The starting design was a 73-residue minibinder, modelled with its strands and a loop against a bacterial beta-ketoacyl synthase-like N-terminal domain-containing protein. All structures and binding effects here were computed, so however plausible they seem, they are predictions and not measurements.

Target sequence: MYNFSMKFYIKDFCYIKSAEEIDVSSIPPLVRRKLSPIDKAALSTMIKVFDNNVEEIVFSSQYGEHTRLDTLIAQYKEAGEVSPAQFSGSVHNYPAGFFTLINKLNIPYYALSAGENSFYAGLVKSVISGKETMFTYADTYNEIKAVSVLISPSGGNPVTLKEVDYENFIEILMQL

Starting binder sequence: MEIKGKQTFIPPSDPDRIRIVSAKVRMGDDLYQVNLLLDNGEVVQVVVLNLETNEFVDLTPEEAREIAEEVLR

In silico complex, binder last:
């Protein structure tokens, strides 16, 4: 059996266990009202950890903007087209795009989904980039899961990990 | 056209038919978000948002096709 091991550093992190922990109060109220549940969960963790040393953002999610996207697909199948605004709000990378928009950032952001492996795939992409990366994973399909981690090739808490799921990764973060 | 980030998302609710391709692209001096809706591999909608002005770009069918082809390259 093949084993893959990653060595990297964690400079900072924030995770959400419940809706009560979500804090997006720094976002203006009228903008805040437009945010989906996954937006609020992801953004609350991103706001807590982001700093100016971040060179890129990696966002991963299994379901993304699933409610908006399901509505979009249903409307497309019924009417043959969808509105540009509705489409723009339904894309998988929306939380990362929105974060860069409100903070006026020019850094690249990337998004990916890999089914039930979405957390680990995002972690791997973040580590192998070799850059100062804010890695954010979020899903709000059945329960709230959200974490942001500042991953670095140098400096911070050293970590060596093999394949890991979200829950076990959070337990590792609790012990840093 | 310079692609700054690209993602293909397979919606769990319709994983066999629908694909969403999103790209952040630079065209001239401006940065754009390009979103493509694919139905069984065919591009059925193209939406382009100018990220500097926050305005949607009006596209001819030919322009939409050219942008979609470049993003999917």
């Amino acid at each position: 059996m093949y084993n893959f091991s990653m060595k990297f550093y964690i400079k900072d992190f924030c995770y959400i266990k419940s809706a009560e922990e979500i804090d997006v109060s720094s976002i203006p109220p009228l903008v805040r009202r437009k945010l989906s549940p996954i937006d609020k969960a992801a953004l609350s963790t991103m706001i807590k950890v982001f700093d100016n040393n971040v060179e890129e953002i990696v966002f991963s999610s299994q379901y993304g903007e699933h409610t908006r996207l399901d509505t979009l697909i249903a409307q497309y199948k019924e009417a043959g087209e969808v509105s540009p605004a509705q489409f723009s709000g339904s894309v998988h990378n929306y939380p990362a795009g929105f974060f860069t928009l409100i903070n006026k950032l020019n850094i690249p952001y990337y998004a990916l989904s890999a089914g039930e492996n979405s957390f680990y795939a995002g972690l791997v992409k973040s580590v192998i980039s070799g850059k100062e990366t804010m890695f954010t994973y979020a899903d709000t399909y059945n329960e709230i899961k959200a974490v942001s981690v500042l991953i670095s090739p140098s400096g911070g808490n050293p970590v060596t990990l093999k394949e890991v799921d979200y829950e076990n990764f959070i337990e590792i973060l609790m012990q840093l | 056209m310079e692609i700054k980030g690209k993602q293909t998302f397979i919606p769990p609710s319709d994983p066999d038919r629908i694909r969403i391709v999103s790209a952040k692209v630079r065209m001239g001096d401006d940065l754009y978000q390009v979103n493509l809706l694919l139905d069984n591999g065919e591009v059925v909608q193209v939406v382009v948002l100018n990220l500097e002005t926050n305005e949607f770009v009006d596209l001819t069918p030919e322009e939409a096709r050219e942008i979609a082809e470049e993003v999917l390259r």

The binder's first strand ran past target H92 and A111, and the following loop lay beside the target helix bearing L69, I73, Y76 and K77. Binder I18, I20, L37 and V47 covered a hydrophobic surface extending from that helix to target F87, while binder K24 and Q33 met target Y109. Each variant was compared with the reference, the best design up to that point, beginning with this one.

## Variant 1: positions 7 and 13

The binder changed from Q to R at position 7, in the first strand, and from S to N at position 13, in the loop. Q7 had hydrogen-bonded to target H92 and rested against H92 and A111, while S13 had hydrogen-bonded to target D70.

The pair was predicted to weaken binding greatly and was dropped. No reliable bound arrangement emerged, so new contacts could not be read. Both side chains had grown and may have fitted poorly, but neither could be blamed individually.

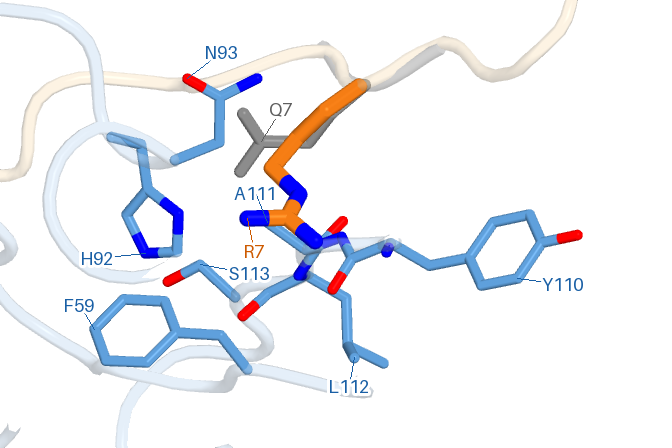
Q to R at position 7, laid onto the reference pose near target H92, A111 and S113, with the old side chain gray, the new one orange and target residues blue. Each close-up shows one of several predicted models, with close polar atoms joined by dashes; the description keeps to bonds found in a majority of the models.

## Variant 2: position 7

Here the sole replacement was Q to T at position 7, again removing the glutamine that touched target H92 and A111.

This was expected to help, and the variant became the reference. T7 still touched both residues but now hydrogen-bonded to the backbone of A111 instead of to H92. Binder K4 gained contact with target P108 and a backbone-to-backbone hydrogen bond with Y109, and binder K24 reached the backbone of target L105. Threonine is short and favors strands, so it probably let the first strand settle against the target's.

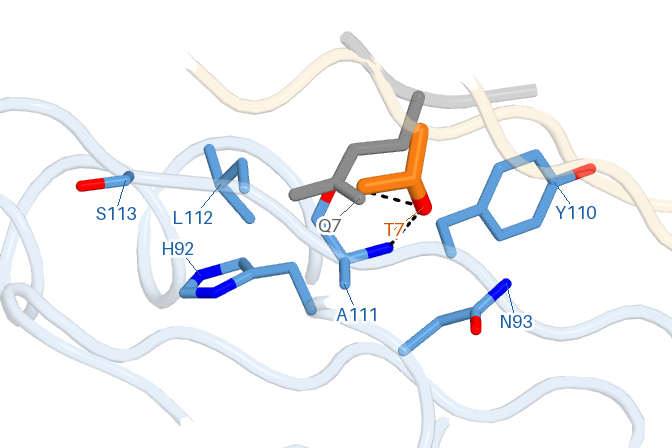
Q to T at position 7, with target H92 and A111.

## Variant 3: position 11

The binder's loop changed from P to L at position 11, where proline had lain against target L69 and I73.

The replacement was predicted to be very harmful and was not kept. Leucine touched the same residues, but binder P12 lost target Y63, S13 lost its hydrogen bond to D70, and I18 lost I73. Proline's ring restricts the backbone, and it likely held the loop in a shape that served these neighbors.

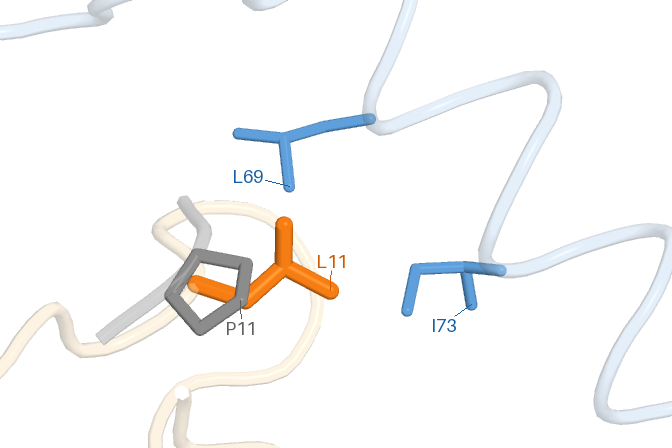
P to L at position 11, with target L69 and I73.

## Variant 4: position 33

In the third strand, the replacement was Q to K at position 33. The glutamine had hydrogen-bonded to target N93 and Y109.

Binding was predicted to weaken sharply, so Q33 stayed. Lysine turned to the backbone of target S88 and V91. The first strand made new backbone bonds, but binder T7 lost target H92 and its bond to A111. An amide both donates and accepts hydrogen bonds, whereas lysine's charged tip only donates, which may explain the abandoned partners.

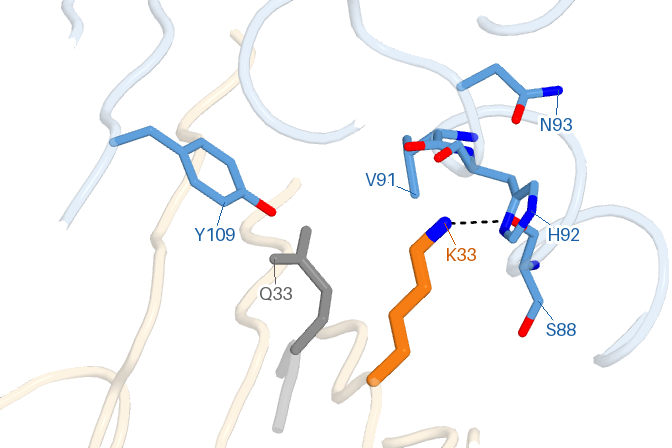
Q to K at position 33, with target S88, V91, N93 and Y109.

## Variant 5: position 24

The second strand changed from K to R at position 24. Lysine had rested on target Y109 and hydrogen-bonded to the backbone of L105 and I107.

Although it preserved the charge, this was expected to hurt badly and was discarded. Arginine still touched Y109 but bonded to target T100 instead. Binder K4 lost target P108 and Y109, and binder L31 lost N106. The broad guanidinium group perhaps could not fit where the smaller amine had met the backbone.

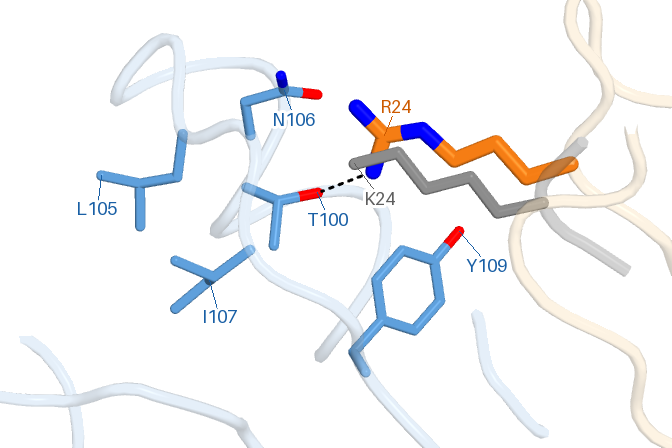
K to R at position 24, with target T100, L105, I107 and Y109.

## Variant 6: positions 20 and 37

This variant combined I to M at position 20 with L to H at position 37, in the second and third strands. I20 had touched target L69 and F87, and L37 had touched Y76 and F87.

Together they were predicted to be very harmful, and the reference stood. The modelling found no trustworthy placement for the binder. Flexible methionine or polar histidine could each have disturbed this hydrophobic patch, but their effects were not separated.

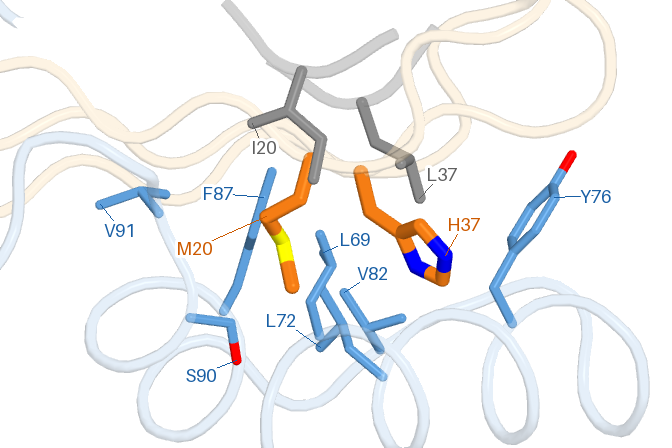
I to M at position 20 and L to H at position 37, laid onto the reference pose near target L69, Y76 and F87.

## Variant 7: position 51

A binder loop changed from L to Y at position 51, where leucine had only grazed target L101 and Y109.

Tyrosine was predicted to weaken binding considerably and was rejected. It made firmer contact with L101, and binder N35 gained a hydrogen bond to target S88, but binder Q33 lost its bonds to N93 and Y109. The larger ring may have nudged the binder away from those partners.

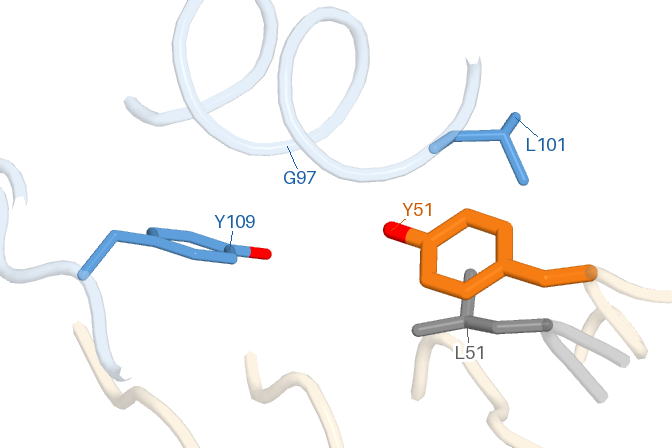
L to Y at position 51, with target L101 and Y109.

## Variant 8: position 4

The first strand changed from K to G at position 4. Lysine had touched target P108 and paired its backbone with that of Y109.

This was expected to hurt a great deal, and the reference was unchanged. Glycine held no lasting contact, and binder K24 lost its bonds to the target backbone, although binder P12 found target H66 and Y141. Glycine's flexibility probably loosened the strand, a reminder that even backbone bonds depend on the side chain.

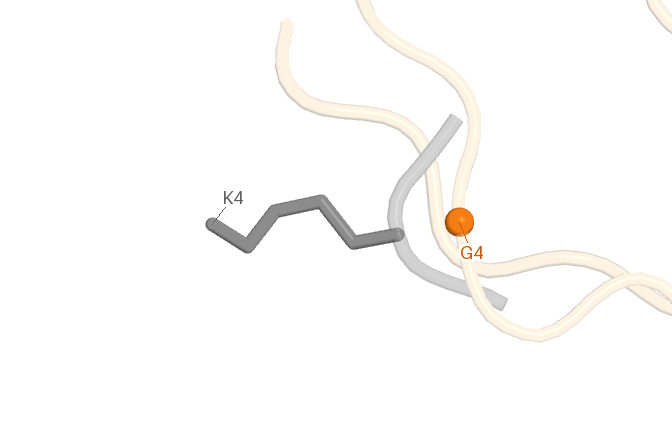
K to G at position 4, with the old binder laid onto the new pose and no target residue close enough to draw.

## Variant 9: positions 9 and 35

The replacements were F to G at position 9, in the first strand, and N to L at position 35, in the third. F9 had sat among target L69, H92 and S113, and N35 against F87 and V91.

The combination was predicted to weaken binding severely and was set aside. L35 kept its neighbors and added target S88, but G9 made no stable contact, and binder K4 and T7 lost hydrogen bonds to the target strand. Removing the ring plausibly left a cavity, though leucine may also have contributed.

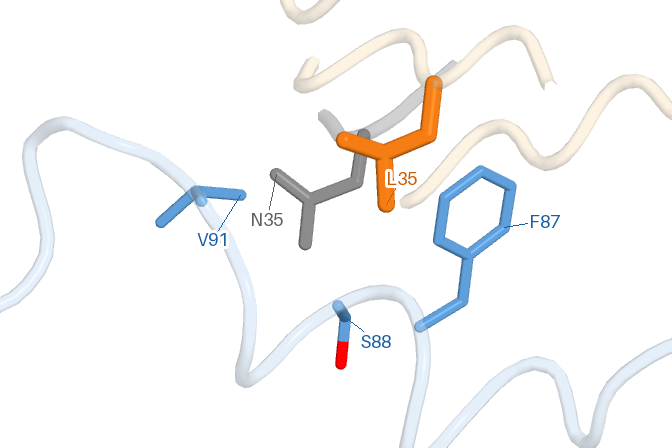
N to L at position 35, with target F87, S88 and V91.

## Variant 10: positions 9 and 37

This variant paired F to N at position 9 with L to I at position 37. The phenylalanine had contacted target L69, H92 and S113, and the leucine Y76 and F87.

These were expected to hurt substantially, and neither was kept. N9 retained L69 and hydrogen-bonded to target Y94, but lost H92 and S113, while I37 added target V82. Binder T7 also lost H92 as the first strand's bonding shifted. A small amide likely could not fill the ring's space, but the isoleucine's role remained unresolved.

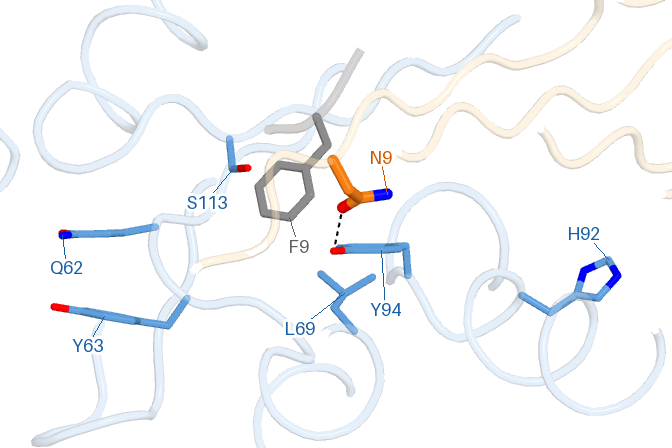
F to N at position 9, with target L69, H92, Y94 and S113.

## Variant 11: position 17

The loop changed from R to G at position 17. Arginine had placed its positive charge near that of target K77.

Despite removing a possible repulsion, the replacement was predicted to be very harmful, so R17 remained. Glycine had no persistent target contact, binder I18 lost target I73, and binder I20 lost L69. Added flexibility just before the second strand may have cost more than the charge relief gained.

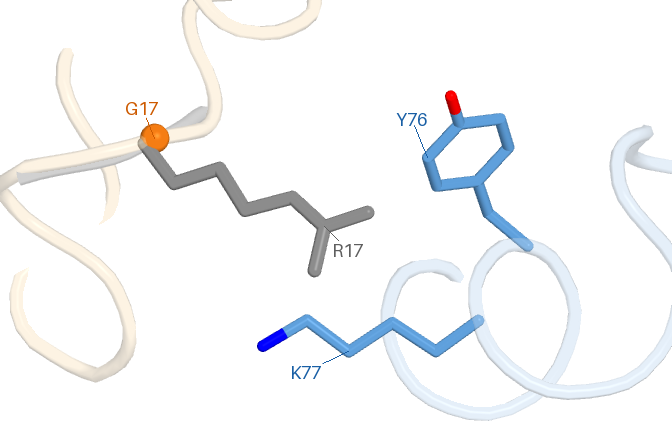
R to G at position 17, with target Y76 and K77.

## Variant 12: positions 4 and 24

The binder changed from K to L at position 4 and from K to Q at position 24. K4 had touched target P108 and paired with the Y109 backbone, while K24 had rested on Y109 and bonded to the backbone of L105 and I107.

The pair was predicted to strengthen binding and joined T7 in the new reference. L4 made a backbone hydrogen bond to target Y110. Q24 stayed against Y109 and bonded to the backbone of I107 and Y109. Its amide, both donor and acceptor, seemed well suited to an exposed strand edge, but the gain could not be assigned to either replacement alone.

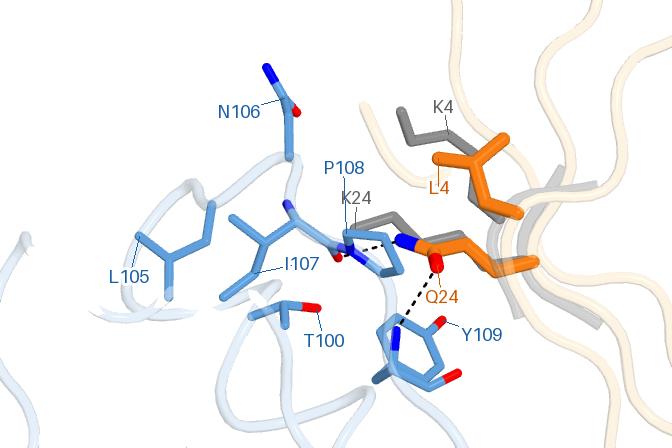
K to Q at position 24 and K to L at position 4, with target I107, P108 and Y109.

## Variant 13: position 46

The fourth strand changed from V to I at position 46, where valine had no regular contact with the target.

This was predicted to be harmless but offered no clear gain, so V46 stayed. Isoleucine likewise remained clear of the target, which probably explains the tolerance, although binder F56 lost contact with target S88.

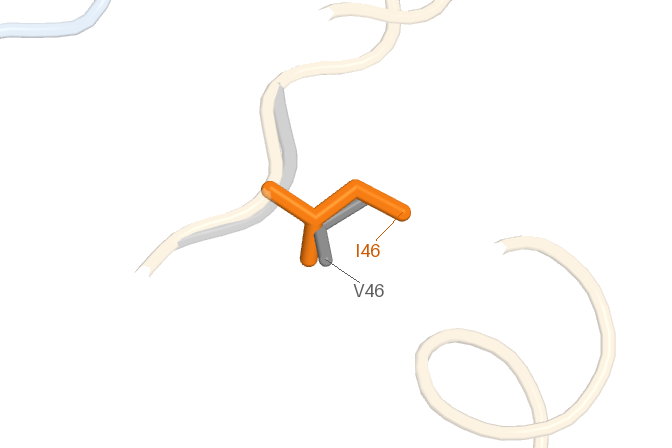
V to I at position 46, with no target residue close enough to draw.

## Variant 14: position 35

The replacement was N to I at position 35, where asparagine had lain against target F87 and V91.

It was expected to hurt markedly and was not adopted. Isoleucine kept those contacts and added target S88, but binder Q33 lost its hydrogen bond to Y109. As with leucine in variant 9, a bulkier nonpolar side chain may have crowded the site, despite its hydrophobic neighbors.

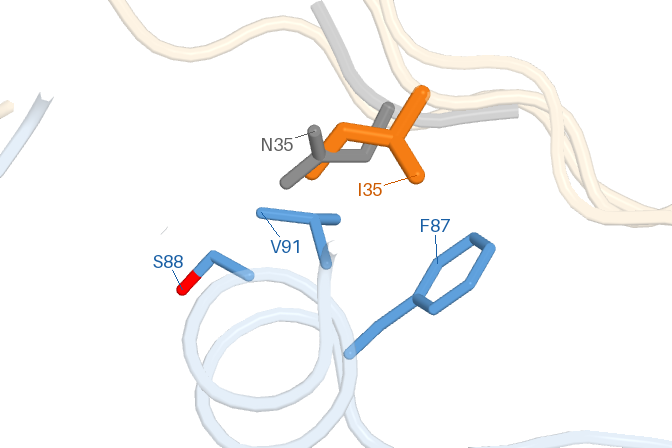
N to I at position 35, with target F87, S88 and V91.

## Variant 15: position 4

The first strand changed from L to V at position 4. Leucine had made a backbone hydrogen bond to target Y110.

Valine was predicted to weaken binding, and L4 was retained. V4 touched target P108 but lacked the Y110 bond, and binder L31 lost target N106. Since lysine had also outdone glycine, a longer side chain may position this strand better, though the contacts did not show how.

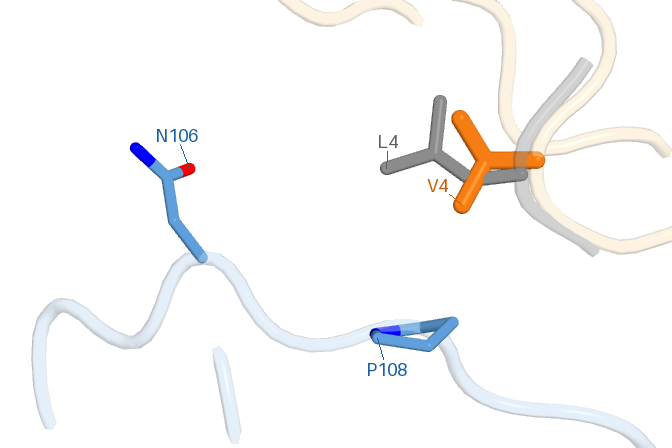
L to V at position 4, with target N106 and P108.

## Variant 16: positions 31 and 33

The third strand changed from L to S at position 31 and from Q to D at position 33. L31 had rested against target N106, and Q33 had hydrogen-bonded to N93 and Y109.

The pair was predicted to be harmful and was left behind. Both new residues only brushed the former partners. They were probably too short, though the cost could not be divided between them.

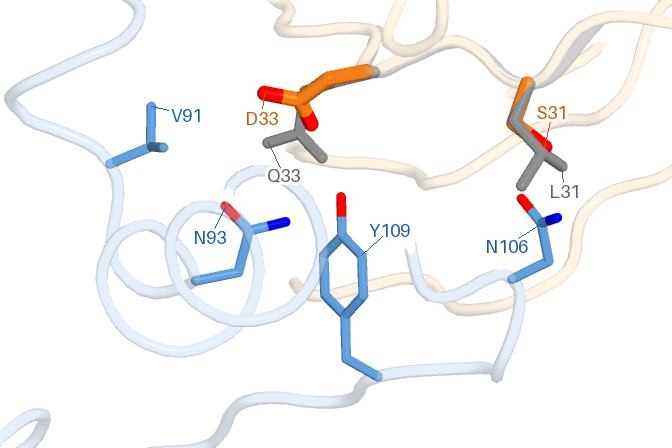
Q to D at position 33 and L to S at position 31, with target N93, N106 and Y109.

## The resulting design

The best design was variant 12, carrying L4, T7 and Q24. It was predicted to bind more strongly than the start, with a confidently modelled interface.

Final binder sequence: MEILGKTTFIPPSDPDRIRIVSAQVRMGDDLYQVNLLLDNGEVVQVVVLNLETNEFVDLTPEEAREIAEEVLR

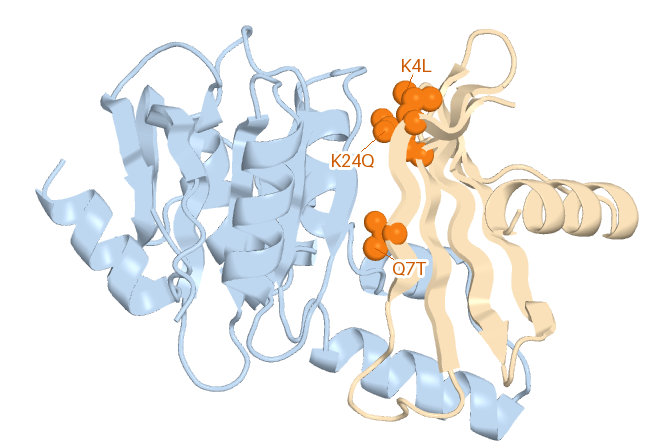
The whole final complex, with the target pale blue, the binder pale orange and side chains that differ from the start as orange spheres.

The predictions favored a binder that hydrogen-bonded to the target backbone from I107 to A111, using threonine at position 7 and the combination of leucine at 4 and glutamine at 24. They also favored glutamine at 33 to reach target N93 and Y109, asparagine at 35 beside F87 and V91, and proline at 11 in the loop over L69 and I73. Nonpolar F9, I20 and L37 covered the surface around target L69, Y76, F87 and H92 and appeared worth keeping, although they were only changed alongside other residues.

The predictions argued against glycine at 4 or 17, valine at 4, arginine at 24, lysine at 33, and extra bulk at 35 or 51. A new local contact was generally a poor trade when it disturbed the hydrogen bonds around target Y109.